User: The target is sarcosine oxidase subunit gamma.

Target sequence: MITLGPFAVGRDGTLSPRSPGLRPALSFAWRGRHCEALMVEGALRLRAMAGRIPSTAERNADRAGTLRAVAALPPDLPDGWQLRLTADHRLALEAEAPAGGTAVALLGEMVRFAMAMDPYLDRLEAAGA

Starting antibody Fv: VH: EVQLVQSGAEVKKPGSSVKVSCKASGGTFSKSRFSWVRQAPGQGLEWMGGINLKYDATNYAQKFQGRVTITADESTSTAYMELSSLRSEDTAVYYCARIEGVLTDDNGSWGQGTLVTVSS VL: NFMLTQPHSVSESPGKTVTISCTRSSGSILDDDIYWYQQRPGSAPTTVIYRNTNRPSGVPDRFSGSIDSSSNSASLTISGLKTEDEADYYCQSYDESVDHRVFGGGTKLTVL

Advisor: The structures and binding effects described here, however plausible, are computed predictions rather than measurements.

User: With each chain numbered sequentially, the first step is heavy-chain p.Thr104Ile, at a CDR-H3 threonine with no stable target contact. How well does this variant bind?

Advisor: Probably far less well than before. No reliable binding pose emerges, and the contacts don't explain why. Threonine may support the loop's shape.

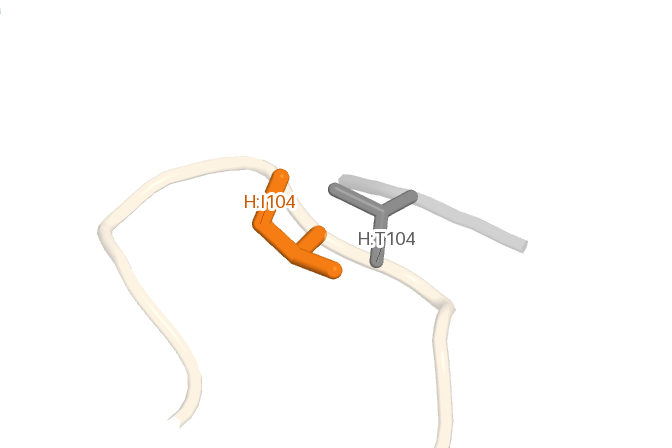
Heavy-chain p.Thr104Ile, with the old side chain gray and the new one orange; target residues, blue in close-ups, are too distant to appear here. Each close-up shows one of several predicted models, with close polar atoms joined by dashes; the text counts only contacts that most of the models share.

User: Heavy-chain Asn59 in CDR-H2 grazes target Glu41. Would p.Asn59Lys leave binding unaffected?

Advisor: No, predicted binding drops. Lysine finds no lasting partner despite the nearby acid. Target Gln82 loses its packing with heavy-chain Leu103 and gains a hydrogen bond from light-chain Arg51, suggesting an unhelpful shift in the interface.

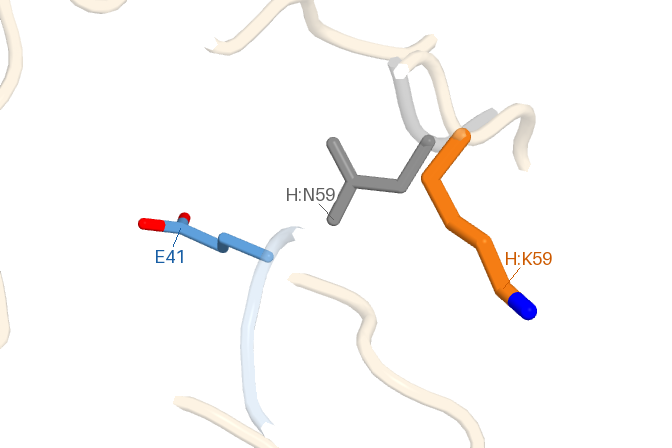
Heavy-chain p.Asn59Lys beside target Glu41.

User: Heavy-chain Tyr55 in CDR-H2 rests against target Ala43, Glu96, Ala97 and Pro98. Is the p.Tyr55Asn variant a stronger binder?

Advisor: No, it is predicted to be far weaker, and it cannot be placed confidently on the target. Small, polar asparagine probably cannot replace the broad ring covering these strand residues.

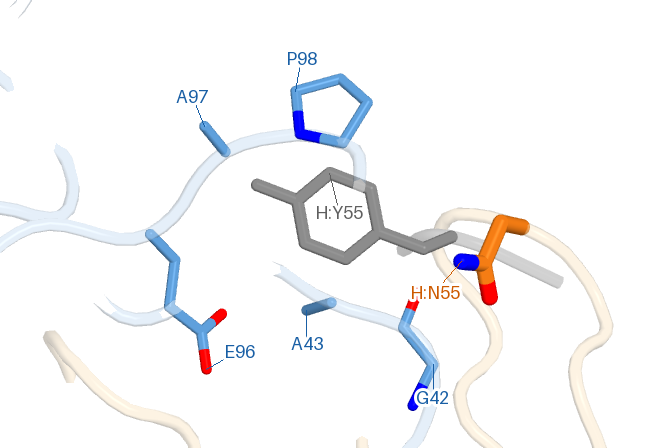
Heavy-chain p.Tyr55Asn overlaid on the earlier pose, with target Gly42, Ala43, Glu96, Ala97 and Pro98.

User: Light-chain Arg101 in CDR-L3 forms a salt bridge with target Glu41. True or false: p.Arg101Gln would outperform the baseline.

Advisor: False, it is expected to underperform badly, with no dependable pose. Neutral glutamine can form hydrogen bonds but not a salt bridge, so the charge pairing probably matters.

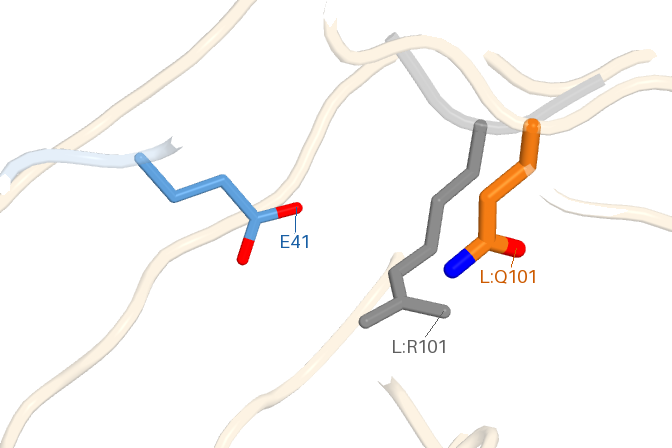
Light-chain p.Arg101Gln beside target Glu41.

User: Light-chain Glu96 in CDR-L3 touches target Leu38 and Arg23, forming a salt bridge with the latter. How does p.Glu96Thr look for binding?

Advisor: Promising: predicted binding improves, and this becomes the baseline. Threonine gives up the bridge and nestles against target Pro24 and Leu38. New hydrogen bonds link light-chain Arg51 to target Gln82 and light-chain Tyr94 to the backbone of target Glu41. A compact, neutral residue may suit this partly hydrophobic patch better.

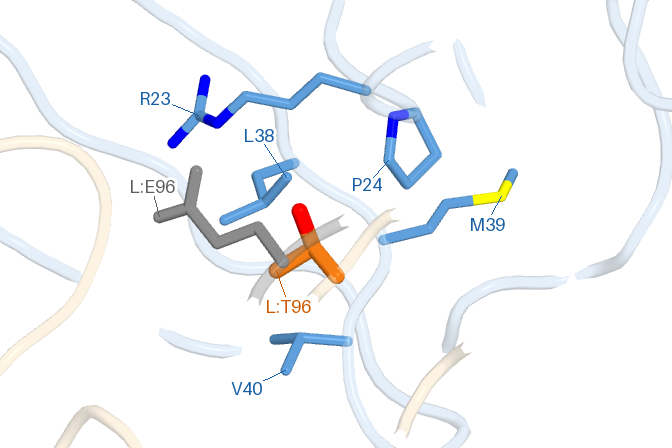
Light-chain p.Glu96Thr with target Arg23, Pro24, Leu38, Met39 and Val40.

User: Heavy-chain Val102 in CDR-H3 lies against target Val40 and Arg45. After p.Val102Ile, how well does the antibody bind?

Advisor: Probably about as well as before, so valine stays. Isoleucine keeps target Arg45 and trades Val40 for Glu96, apparently an even exchange.

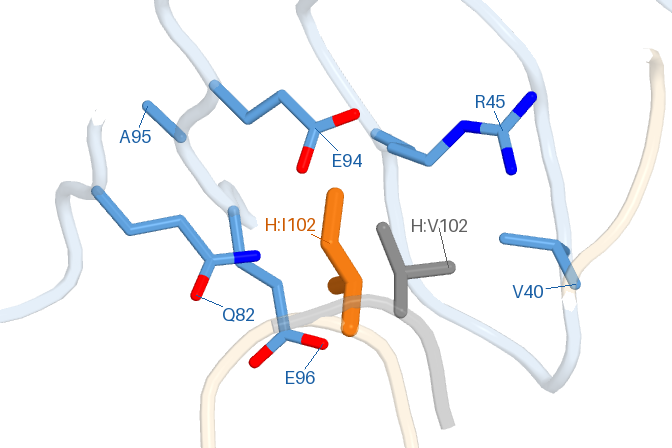
Heavy-chain p.Val102Ile among target residues including Val40, Arg45 and Glu96.

User: Light-chain Asp31 in CDR-L1 brushes target Arg23 and Arg45. Is it true that p.Asp31Ser would leave binding unaffected?

Advisor: No, modelled binding drops. Serine only skims target Arg45 and Arg47. Light-chain Asp32 gains a salt bridge with target Arg45, while light-chain Ser97 loses contact with target Gly21. These mixed changes offer no clear explanation.

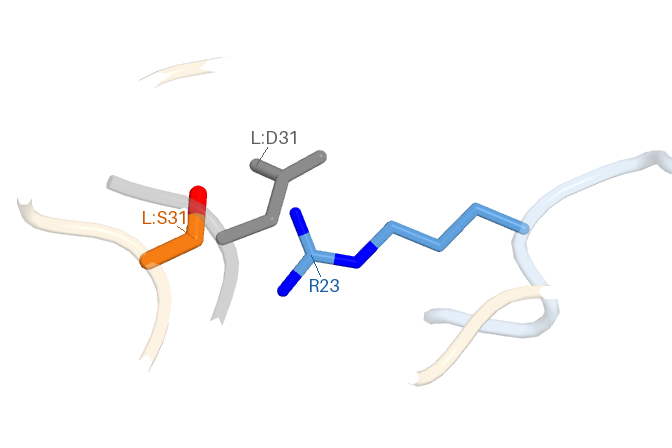
Light-chain p.Asp31Ser beside target Arg23.

User: Light-chain Asp33 in CDR-L1 makes a salt bridge with target Arg84. Does p.Asp33Leu give a stronger binder?

Advisor: No, the prediction is a much weaker one. Leucine hardly reaches target Arg84. Removing the acid breaks the bridge and may also leave repulsion between that arginine and nearby light-chain Arg51 uncompensated.

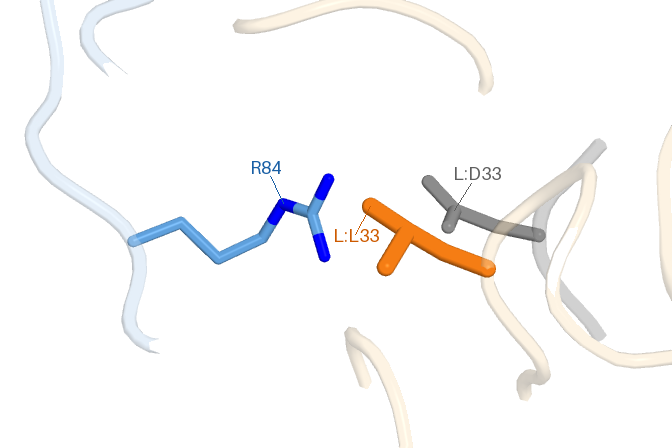
Light-chain p.Asp33Leu beside target Arg84.

User: Heavy-chain Val102 still contacts target Val40 and Arg45. True or false: p.Val102Thr would beat the baseline.

Advisor: False, the two are predicted to tie, and valine remains. Threonine makes no persistent contact, and the hydrogen bonds from light-chain Arg51 and Tyr94 disappear. This suggests that neither those bonds nor valine's packing is essential.

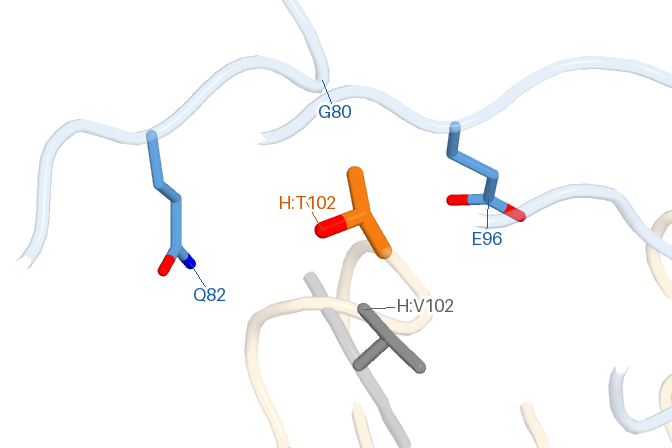
Heavy-chain p.Val102Thr, with the old binder overlaid on the new pose, near target Gly80, Gln82 and Glu96.

User: Light-chain Tyr94 in CDR-L3 sits against target Val40 and Glu41 and hydrogen-bonds to the latter's backbone. How does p.Tyr94Leu look?

Advisor: Promising: computed binding improves, and the substitution joins light-chain Thr96 in the baseline. Leucine loses the hydrogen bond but keeps both packing partners. Light-chain Asp32 gains a salt bridge with target Arg45, light-chain Thr96 reaches target Val40, and heavy-chain Tyr55 meets target Gly42. The smaller hydrophobic side chain may let neighboring loops settle closer.

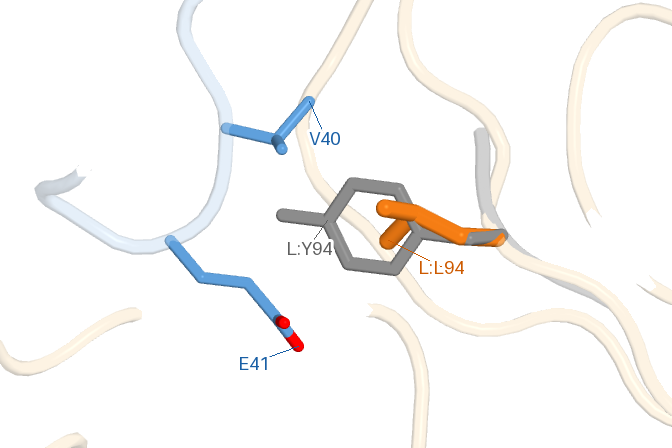
Light-chain p.Tyr94Leu with target Val40 and Glu41.

User: Heavy-chain Arg33 in CDR-H1 has a salt bridge with target Glu96 in this baseline. After p.Arg33Lys, how well does the design bind?

Advisor: Probably about equally well, so arginine is kept. Lysine instead leans on target Glu41 and forms a salt bridge there. A positive charge seems able to serve either acid.

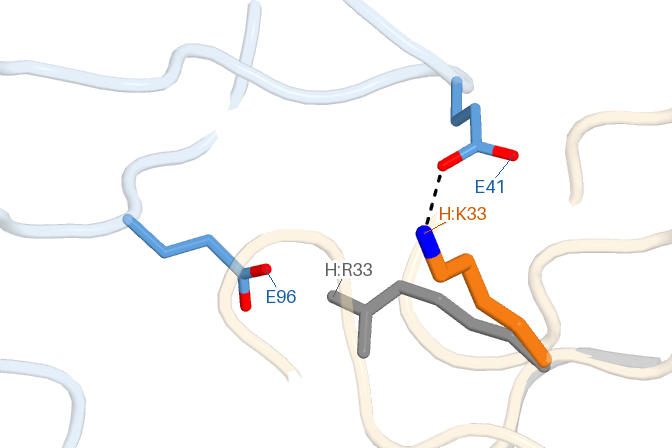
Heavy-chain p.Arg33Lys with target Glu41 and Glu96.

User: Light-chain Asp31 now rests on target Arg23 and hydrogen-bonds to it through its own backbone. Would p.Asp31Gly leave binding unaffected?

Advisor: Yes, predicted binding is essentially unaffected, and the baseline stands. Glycine only grazes target Arg23, and heavy-chain Glu100 comes near the like-charged target Glu41. The aspartate's contacts appear dispensable in this setting.

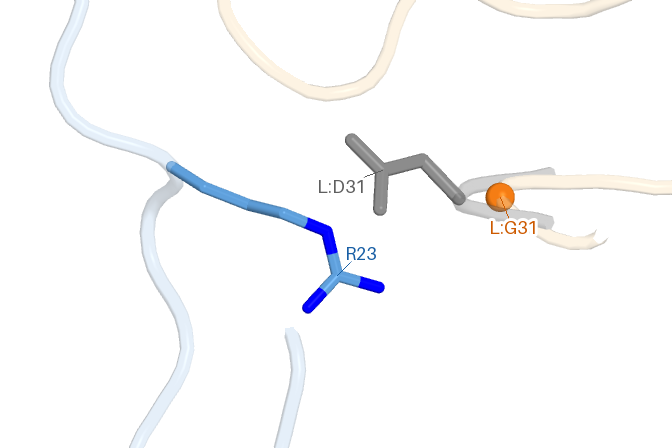
Light-chain p.Asp31Gly beside target Arg23.

User: Heavy-chain Tyr55 now covers target Gly42, Ala43, Glu96, Ala97 and Pro98. Is the p.Tyr55Val variant a stronger binder?

Advisor: No, it is modelled as far weaker. Valine retains target Gly42 and Ala43 but loses the stretch from Glu96 to Pro98. Together with the asparagine result, this suggests that the ring's reach matters and hydrophobicity alone is insufficient.

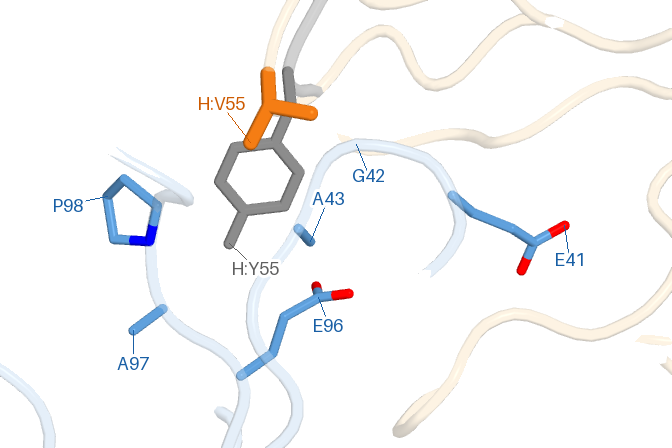
Heavy-chain p.Tyr55Val with target Glu41 through Ala43 and Glu96 through Pro98.

User: Heavy-chain Val102 now only skims target Val40, Glu41 and Glu96. True or false: p.Val102Leu would outperform the baseline.

Advisor: False, a tie is expected, so leucine is not adopted, although it packs against target Glu96. With isoleucine and threonine also making little difference, this position probably contributes little to the interface.

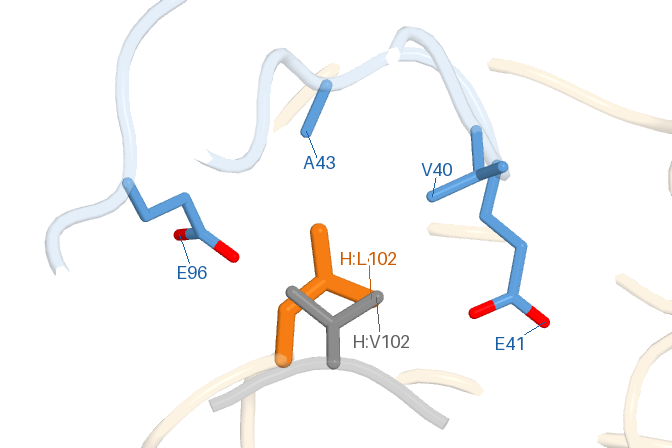
Heavy-chain p.Val102Leu with target Val40, Glu41, Ala43 and Glu96.

User: Light-chain Thr96 now hydrogen-bonds to target Arg23 and lies against target Leu38 and Val40. How does p.Thr96Arg look for binding?

Advisor: Poor; predicted binding deteriorates, so threonine stays. Arginine keeps target Leu38 and forms a salt bridge with target Glu36, but approaches target Arg45 and Arg47. Light-chain Asp31 loses its hydrogen bond to target Arg23, light-chain Ser97 leaves target Gly21, and heavy-chain Ala57 replaces Tyr55 against target Gly42. Repulsion and bulk probably outweigh the new bridge.

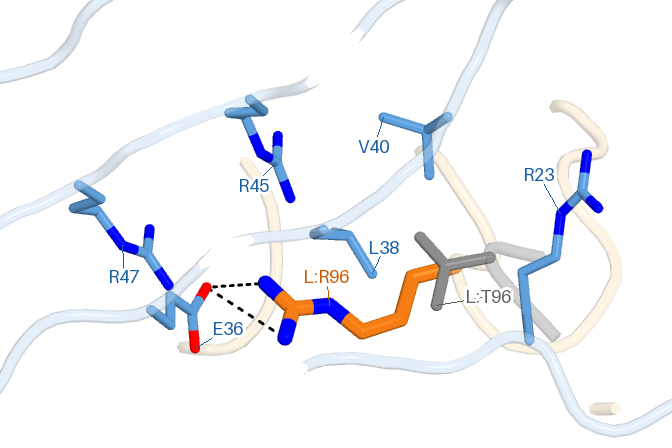
Light-chain p.Thr96Arg with target Arg23, Glu36, Leu38, Val40, Arg45 and Arg47.

User: Light-chain Asp31 still has its packing and backbone hydrogen bond with target Arg23. After p.Asp31Ile, how well does the antibody bind?

Advisor: Probably about as well as before, so aspartate is retained. Isoleucine lightly touches target Arg23 and Arg47, while heavy-chain Tyr55 loses target Gly42 and light-chain Ser97 loses target Gly21. Since glycine also ties, neither charge nor size seems decisive, and serine's setback on an earlier baseline remains unexplained.

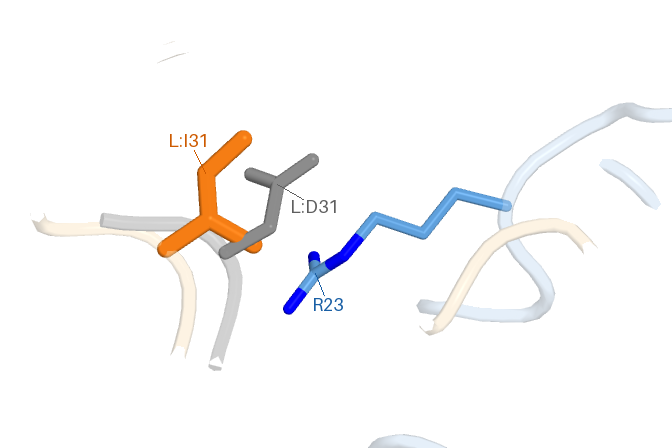
Light-chain p.Asp31Ile beside target Arg23.

User: Which design comes out best overall?

Advisor: The one carrying light-chain p.Tyr94Leu/p.Glu96Thr. It is predicted to bind far better than the starting antibody, with moderate confidence in the modelled interface.

Final sequence: VH: EVQLVQSGAEVKKPGSSVKVSCKASGGTFSKSRFSWVRQAPGQGLEWMGGINLKYDATNYAQKFQGRVTITADESTSTAYMELSSLRSEDTAVYYCARIEGVLTDDNGSWGQGTLVTVSS VL: NFMLTQPHSVSESPGKTVTISCTRSSGSILDDDIYWYQQRPGSAPTTVIYRNTNRPSGVPDRFSGSIDSSSNSASLTISGLKTEDEADYYCQSLDTSVDHRVFGGGTKLTVL

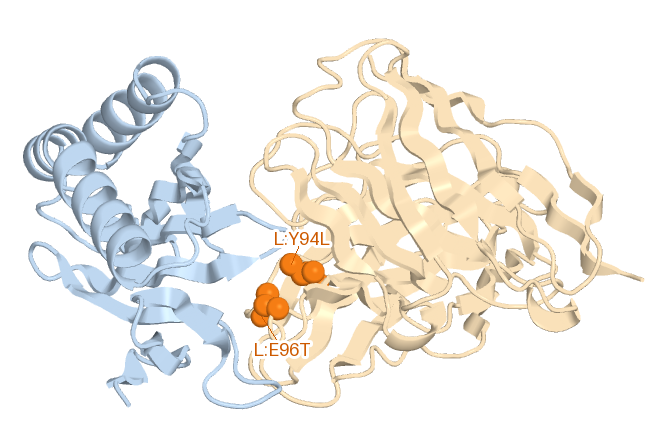
The final complex, with the target pale blue, the binder pale orange and the side chains changed by light-chain p.Tyr94Leu/p.Glu96Thr as orange spheres.

User: What does this target want from a binder?

Advisor: The predictions favor a large aromatic residue at heavy-chain 55, spanning target Gly42, Ala43 and Glu96 through Pro98. They also favor two charge pairs: light-chain Arg101 with target Glu41, and light-chain Asp33 with target Arg84. The gains come from smaller, uncharged CDR-L3 side chains, leucine at 94 and threonine at 96, around target Leu38 and Val40.

In the model, heavy-chain Asn52 and light-chain Asp99 also hold the backbone of target Glu41, and heavy-chain Leu103 covers target Gln82 and Glu94 through Glu96, though no substitution tests them. Heavy-chain 33 accepts arginine or lysine, heavy-chain 102 tolerates each replacement tried, and light-chain 31 gives mixed results.

The predictions argue against shrinking heavy-chain Tyr55, neutralizing either key charge pair, or adding positive charge at heavy-chain 59 or light-chain 96. They also favor keeping threonine over isoleucine at heavy-chain 104, even though it has no stable contact with the target.